# Mutating a nanobody against a MarR family regulator

The target was a MarR family winged helix-turn-helix transcriptional regulator from Negativicutes, possibly just one domain of it. The binder was a 112-residue nanobody.

Target sequence: MQTNESILSKCMFFTSNRLSNILRRKAEESFHPLGIGVPYVYLLIVVNQHDGISQADLCEKLDIAPSTCTRFVDRLVKQGILRREHEWKTAHVFLTEQGRETCDGIDGCIENLLASVRCVLGEEKMNHLSKEMWDACEELSHRQ

Starting nanobody: EVQLVESGGGLVQAGGSLRLSCVASGIKSKKVNVAWYRQPPGNERDWVATILGDLISYADSVKGRFTVSRDNAKNTLYLQMNSLEPEDTATYYCWDLKNNIWGQGTLVTVSS

Backbone model:
């Protein structure tokens, strides 16, 4: 029993995936009151950081197919959350007033999620894990 | 600085109706963005409904029975609850999404 659990608990691939899946579920629950799917939340976070971003750059940052990106933007434009402006052969994506309200809601959901994790793990443990995971990502990414 | 106060809770018979109010103070924007949550006895908080800008969303369990509305002049949000069932018994909270501020809650008890 201990040997089998020790093997999995020492595997960074298994433990990171398991933690990511747990946090993803918590994030999906946290974003639920926004009334939009999680992929749209990620898209809005990027547009909020880069108002007026081209759809090409948006697709690249999200790592999704151009057709998927267009469908997502179309959906959010129909909902009045985004607006699109065309320049030559490309489209630029902007937040509307409703879009800014929705992004404020996203920020609140993220804060609520962080508070719930802090409640379970404690602030010191949560901050320590976040720092160590960030540092590991930087180290592993630089040595490609 | 932002404060939310829920009111209107109480005891009601199954099939009845109740209207909750969420009064906001200290709001700097023209619109108050609020989600209604409820916490049944011994359970975690469940999302009920959200008004976010001009968009309104409802949990499946309350669609068609509950309605959210806003009175911007009074900085008040309402939750109209119709066709109440015993499963709707909970403490109801309003939550300001922008400022991450919760109200103190108002108890709703639905008797069979």
């Amino acid at each position: 029993m201990q040997t089998n659990e020790s093997i999995l608990s020492k595997c960074m691939f298994f433990t990171s995936n398991r933690l990511s899946n747990i946090l993803r579920r918590k994030a999906e629950e946290s974003f639920h009151p926004l009334g939009i799917g999680v992929p749209y939340v990620y898209l809005l976070i990027v547009v909020n950081q880069h108002d007026g971003i081209s759809q090409a750059d948006l697709c690249e940052k999200l790592d999704i197919a151009p057709s998927t990106c267009t469908r997502f933007v179309d959906r959010l434009v129909k909902q009045g959350i985004l607006r699109r402006e065309h320049e030559w052969k490309t489209a630029h994506v902007f937040l509307t007033e409703q879009g800014r309200e929705t992004c404020d809601g996203i920020d609140g959901c993220i804060e609520n999620l962080l508070a719930s994790v802090r409640c379970v793990l404690g602030e010191e443990k949560m901050n320590h894990l976040s720092k160590e995971m960030w540092d590991a990502c930087e180290e592993l990414s630089h040595r490609q | 600085e932002v404060q939310l106060v829920e009111s209107g809770g109480g005891l009601v018979q199954a099939g009845g109706s109740l209207r909750l109010s969420c009064v906001a103070s200290g709001i700097k924007s023209k619109k108050v963005n609020v989600a209604w949550y409820r916490q049944p006895p011994g359970n975690e908080r469940d999302w009920v409904a959200t008004i976010l800008g001009d968009l309104i969303s409802y949990a499946d369990s309350v669609k068609g029975r509950f309605t959210v509305s806003r009175d911007n002049a009074k900085n008040t949000l309402y939750l109209q609850m119709n066709s109440l069932e015993p499963e709707d018994t909970a403490t109801y909270y309003c939550w300001d999404l922008k400022n991450n501020i919760w109200g103190q809650g108002t108890l709703v008890t639905v008797s069979s």

The site was mostly helical, comprising the target's His32 to Gly35, a patch around Ile81, and the stretch from Glu97 to Asn112. Initially, the nanobody's framework residue Trp47 rested on His32 and Pro33, CDR1 reached Glu101, CDR2 met Pro33 and Gln98, and CDR3 lay along Asp104 to Asn112. Numbering is sequential along each chain and follows no antibody scheme.

The structures were computed, so every binding effect is a prediction rather than a measurement. Each mutant was compared with the parent, the best design up to that point. Mutations always refer to the nanobody.

## 1. Thr50Leu/Leu52Thr/Leu97Thr

The predicted effect of Thr50Leu/Leu52Thr/Leu97Thr on binding was strongly negative. In the parent, Thr50 hydrogen-bonded to the target's Pro33 backbone, while Leu52 and Leu97 lay against the target's Glu101, Thr102 and Gly105. The mutations removed a hydroxyl and shortened both leucines, but the mutant could not be placed reliably, and no single change could be blamed.

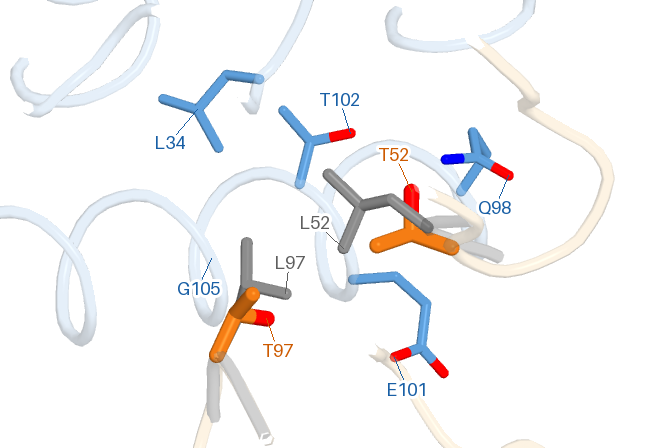
Leu52Thr/Leu97Thr laid onto the parent's pose near target Leu34, Glu101, Thr102 and Gly105, with old side chains gray, new ones orange and target residues blue. The close-ups each come from a single predicted structure, whose polar contacts are dashed; the discussion ignores those that don't recur across predictions.

## 2. Asn33Asp/Ser57Thr/Asn100Leu

With Asn33Asp/Ser57Thr/Asn100Leu present, the nanobody's hold was predicted to loosen. Asn33 in CDR1 had hydrogen-bonded to target Glu101, whereas aspartate put a like charge beside it, a plausible penalty. Thr57 gained a hydrogen bond to the target's Pro33 backbone, and residue 100 shifted from target Glu111 to Gly108. The nanobody's Trp95 and Leu97 also lost packing.

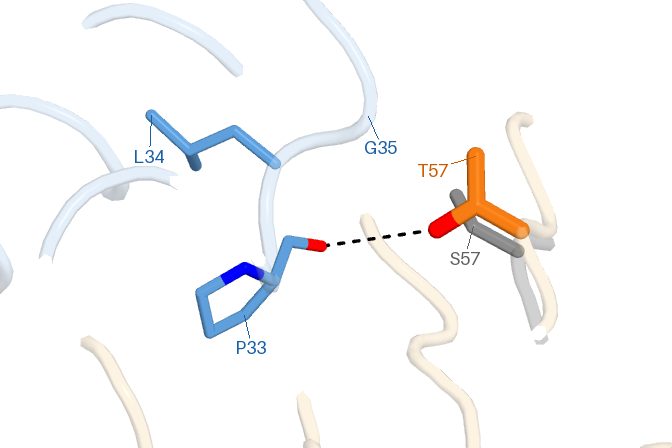
Ser57Thr beside target Pro33, Leu34 and Gly35.

## 3. Asp54Glu

The computed affinity of Asp54Glu came out about even with the parent's, and the mutation was not kept. This CDR2 residue hydrogen-bonded to target Gln98 through its own backbone, before and after, so the longer side chain probably mattered little.

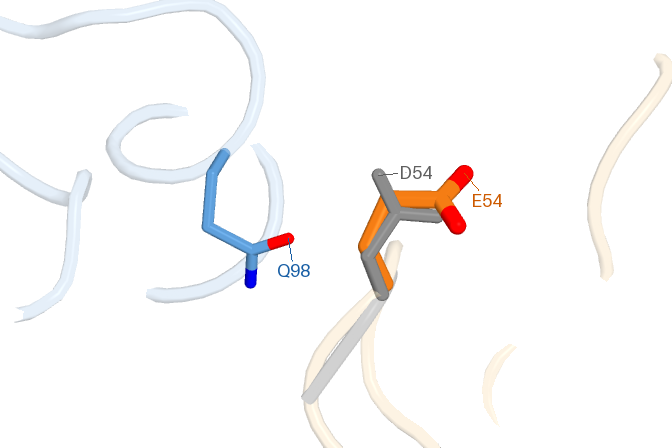
Asp54Glu beside target Gln98.

## 4. Leu97Tyr

Built from the parent, Leu97Tyr was predicted to be a much weaker binder. In CDR3, leucine had sat against target Gly105, and tyrosine also reached Leu34 and Cys109. However, the nanobody's Leu55 lost target Ile81 and Gln98, and its Trp95 lost Cys109. The large ring may have displaced these neighbors.

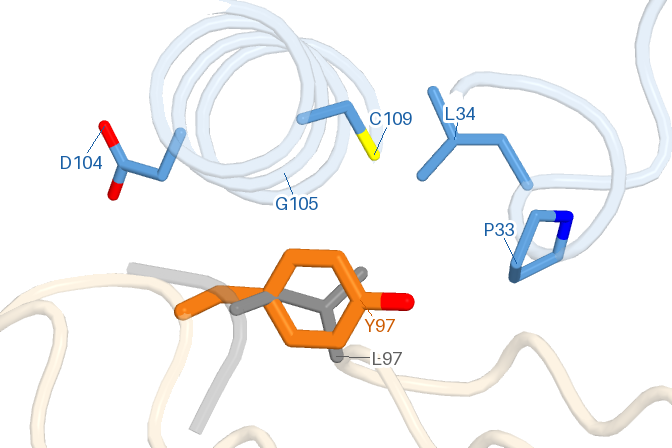
Leu97Tyr among target Leu34, Gly105 and Cys109.

## 5. Leu52Phe/Gly53Leu/Asn100Asp

For Leu52Phe/Gly53Leu/Asn100Asp, the predicted verdict was strongly unfavorable, and no reliable binding arrangement emerged. The mutations added bulk where CDR2 met target Gln98, Glu101 and Thr102, and an acid where Asn100 had touched target Glu111. Crowding and repulsion were both possible but could not be separated.

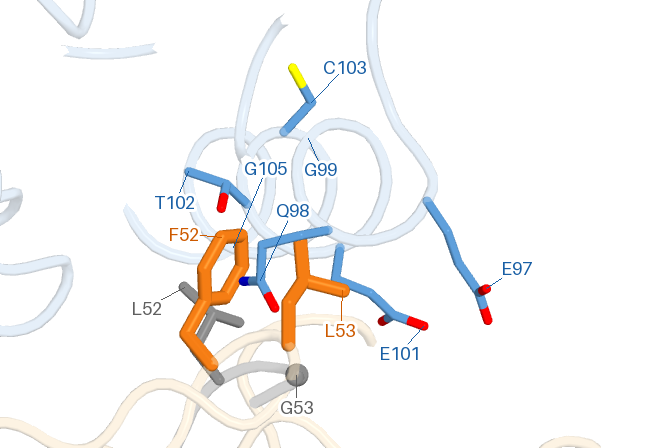
Leu52Phe/Gly53Leu laid onto the parent's pose near target Gln98, Glu101 and Thr102.

## 6. Gly53Pro

The modeled effect of Gly53Pro was strongly negative. Glycine had only grazed target Gln98 and Glu101, yet the mutant had no dependable placement. Proline restricts the backbone and may have distorted CDR2, where both flanking residues used their backbones to bond to Gln98.

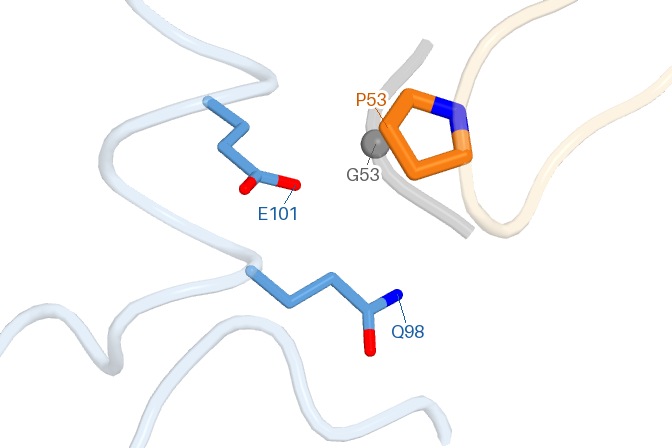
Gly53Pro near target Gln98 and Glu101.

## 7. Leu97Gln

With Leu97Gln, the hold on the target was predicted to loosen greatly. Leucine's packing on target Gly105 gave way to glancing contacts. Glycine leaves a shallow patch on a helix, and both a polar amide and the earlier bulky ring apparently suited it less than leucine.

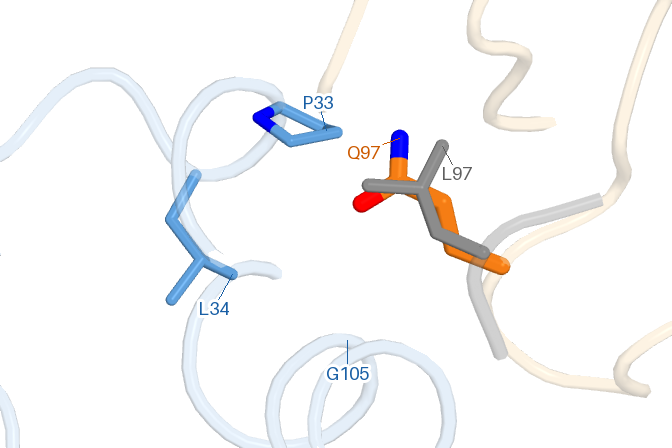
Leu97Gln near target Pro33, Leu34 and Gly105.

## 8. Lys31Arg

The predicted affinity of Lys31Arg came out ahead, and this mutant became the parent. In CDR1, lysine had made no lasting contact, whereas arginine lay against target Glu101 and formed a salt bridge with it. The nanobody's Lys30 also paired with target Glu97. Since the charge was unchanged, arginine's reach and broad guanidinium group probably made the difference.

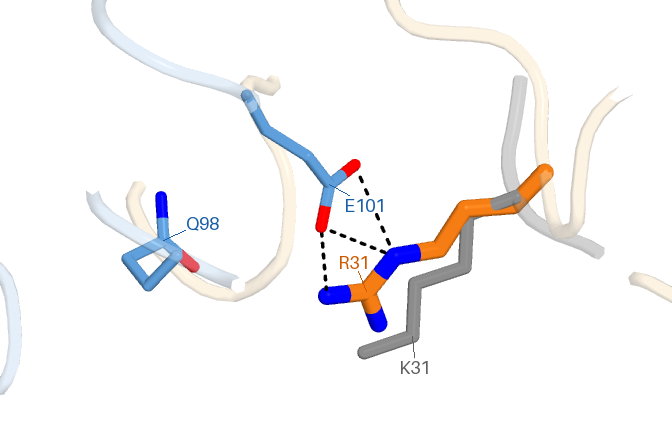
Lys31Arg beside target Gln98 and Glu101.

## 9. Gly53Ile

Gly53Ile, made from the new parent, was predicted to bind far more weakly. Isoleucine added packing on target Glu97, Gln98 and Glu101, but the nanobody's Arg31 lost its salt bridge and its Leu55 lost target Ile81 and Gln98. A branched, nonpolar group was probably a poor match for this acidic surface.

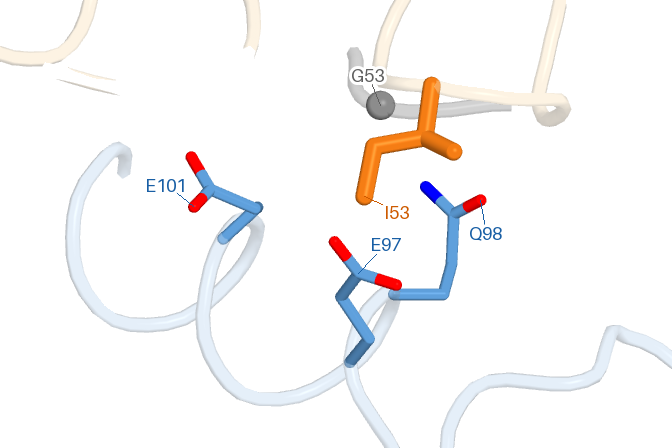
Gly53Ile against target Glu97, Gln98 and Glu101.

## 10. Asn33Phe

The computed verdict on Asn33Phe was strongly unfavorable. The ring touched target Glu101 but could not replace asparagine's hydrogen bond, likely leaving the carboxylate covered and short of a partner.

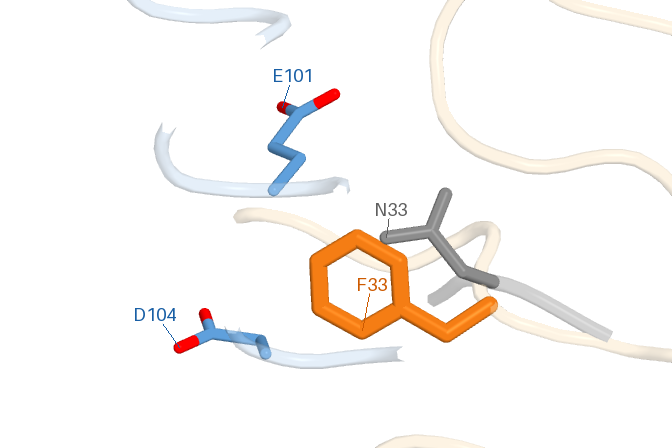
Asn33Phe near target Glu101 and Asp104.

## 11. Leu52Val

The predicted effect of Leu52Val was roughly neutral, so the parent stayed. Leucine had been resting on target Leu34 and Thr102, while valine rested on Glu101. The backbone hydrogen bond to target Gln98 survived, perhaps explaining why the smaller residue was tolerated.

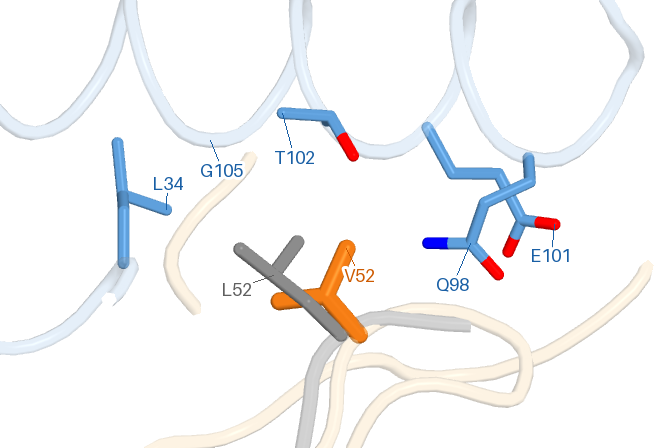
Leu52Val among target Leu34, Gln98, Glu101 and Thr102.

## 12. Leu52Ile

With Leu52Ile present, the hold was predicted to tighten, and the mutation was carried forward. Like valine, isoleucine kept the backbone bond to target Gln98 and traded Leu34 and Thr102 for Glu101. The contacts did not explain its advantage, although its extra carbon may have filled the space better than valine could.

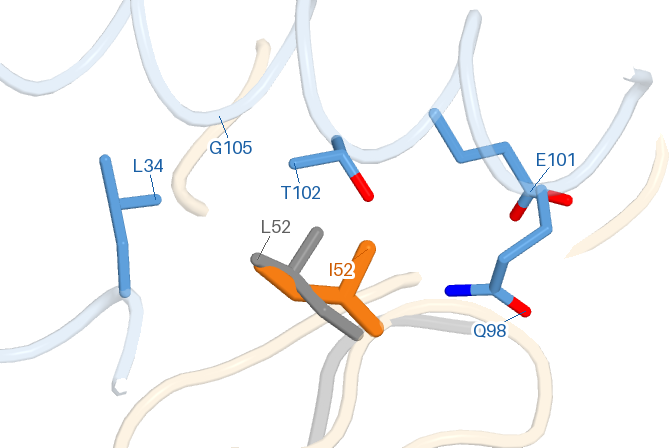
Leu52Ile among target Leu34, Gln98, Glu101 and Thr102.

## 13. Gly53Lys/Leu55Arg/Ser57Ile

The modeled affinity of Gly53Lys/Leu55Arg/Ser57Ile came out ahead, making it the parent. Lys53 lay along target Glu97, Gln98 and Glu101. Arg55 gave up leucine's contact with target Ile81 but hydrogen-bonded to the backbone of Leu34 and Gly35. Ile57, like serine, only brushed the target.

The nanobody's Arg31 also gained a salt bridge to target Glu97, and its Ile52 reached Leu34 and Thr102, although its Trp95 lost Asn112. This mutant alone could not apportion the credit.

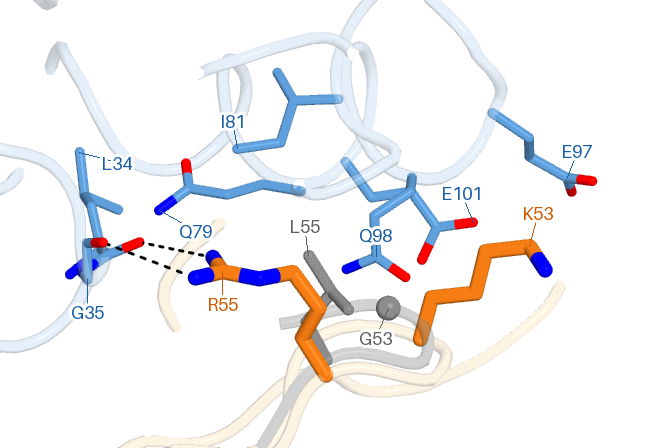
Leu55Arg/Gly53Lys near target Leu34, Gly35, Glu97, Gln98 and Glu101.

## 14. Lys53Gly

Lys53Gly, a reversion made from that parent, was the weaker binder by prediction. Packing at position 53 largely vanished, the nanobody's Arg31 lost its bridge to target Glu97, and its Ile52 lost target Leu34. Lysine therefore contributed in its own right. It touched the same residues as the earlier isoleucine, but its flexibility and positive charge probably suited the glutamates better.

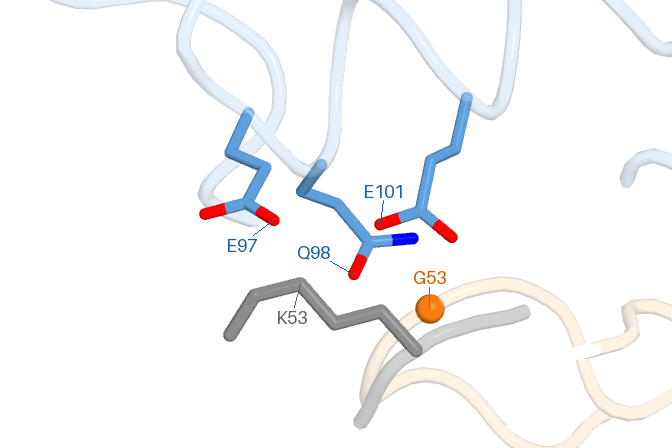
Lys53Gly near target Glu97, Gln98 and Glu101.

## 15. Arg55His

For Arg55His, the predicted verdict was about neutral, and arginine was retained. Histidine exchanged the hydrogen bonds to target Leu34 and Gly35 for one to the Gln79 backbone, touched Ile81, and stayed against Gln98. This position apparently offered alternative backbone partners.

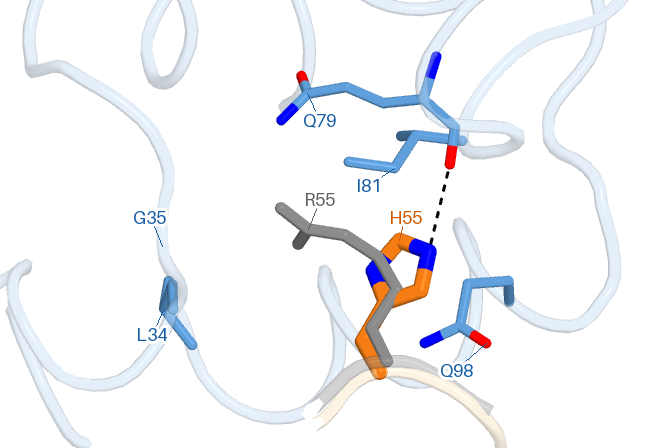
Arg55His among target Leu34, Gly35, Gln79, Ile81 and Gln98.

## 16. Asn33Gln

The computed effect of Asn33Gln was strongly negative. Glutamine kept the hydrogen bond to target Glu101 and added bonds to the backbone of Glu101 and Gly105. Yet the nanobody's Lys30 and Arg31 both lost their bridges to target Glu97. The longer side chain may have shifted CDR1, at a cost that new CDR3 contacts did not repay.

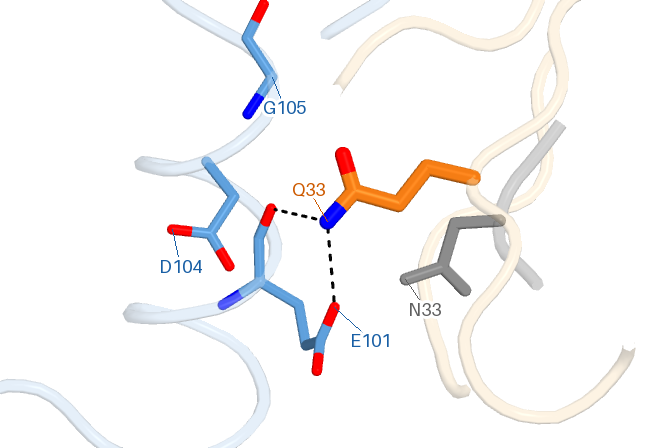
Asn33Gln near target Glu101, Asp104 and Gly105.

## 17. Asp54Gln/Arg55Leu/Asn100Tyr

With Asp54Gln/Arg55Leu/Asn100Tyr, the hold was predicted to loosen greatly, and the parent stood. Residue 54 lost its backbone bond to target Gln98, Leu55 could not make arginine's hydrogen bonds, and the nanobody's Lys30 lost its salt bridge. Tyr100 added packing on target Asp107. The loosening of CDR2 was a likely cause, but no mutation was isolated.

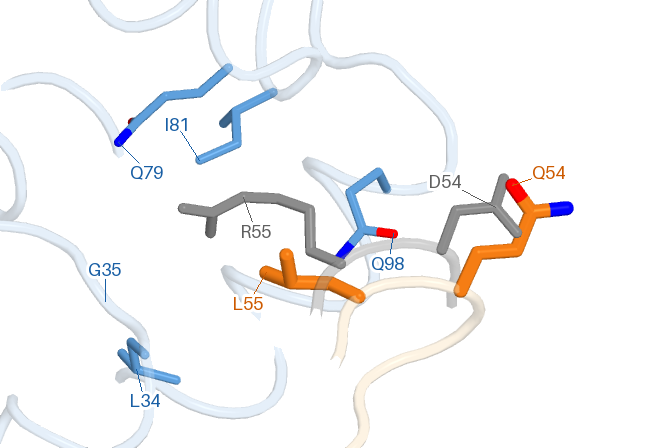
Arg55Leu/Asp54Gln near target Leu34, Gly35 and Gln98.

## What this target wants from a binder

The best design was mutant 13, carrying Lys31Arg/Leu52Ile/Gly53Lys/Leu55Arg/Ser57Ile. It was predicted to bind far better than the starting nanobody, with a confidently modeled interface.

Final nanobody: EVQLVESGGGLVQAGGSLRLSCVASGIKSKRVNVAWYRQPPGNERDWVATIIKDRIIYADSVKGRFTVSRDNAKNTLYLQMNSLEPEDTATYYCWDLKNNIWGQGTLVTVSS

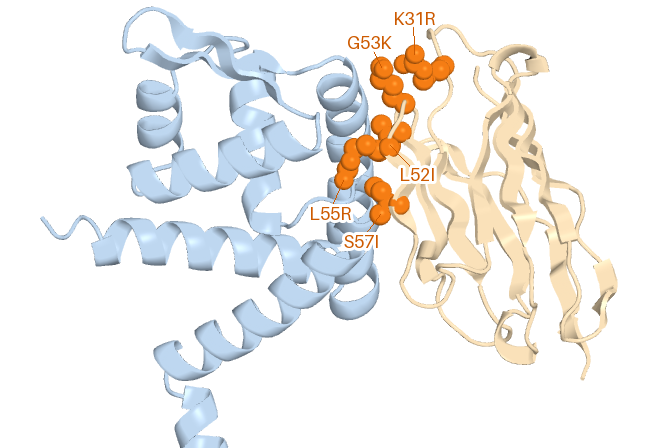
The final complex, with the target pale blue, the nanobody pale orange and the side chains that differ from the start as orange spheres.

Above all, the predictions favored positive side chains facing the target's Glu97 and Glu101, supplied by the nanobody's Lys30, Arg31 and Lys53. At nanobody position 33 they favored asparagine, a short, neutral hydrogen-bond donor to Glu101.

In CDR2, they favored isoleucine at 52, intact backbone bonds from 52 and 54 to target Gln98, and arginine or histidine at 55 to reach the target's backbone. In CDR3, leucine at 97 best suited target Gly105. The nanobody's Trp47, Thr50 and Trp95 covered target Pro33, though none was tested alone, and the value of Ile57 remained unknown.

The predictions argued against proline or isoleucine at nanobody position 53, longer or aromatic residues at 33 (and probably acidic ones), and tyrosine or glutamine at 97. Extra contacts were generally a poor trade when they cost the salt bridges or packing already in place.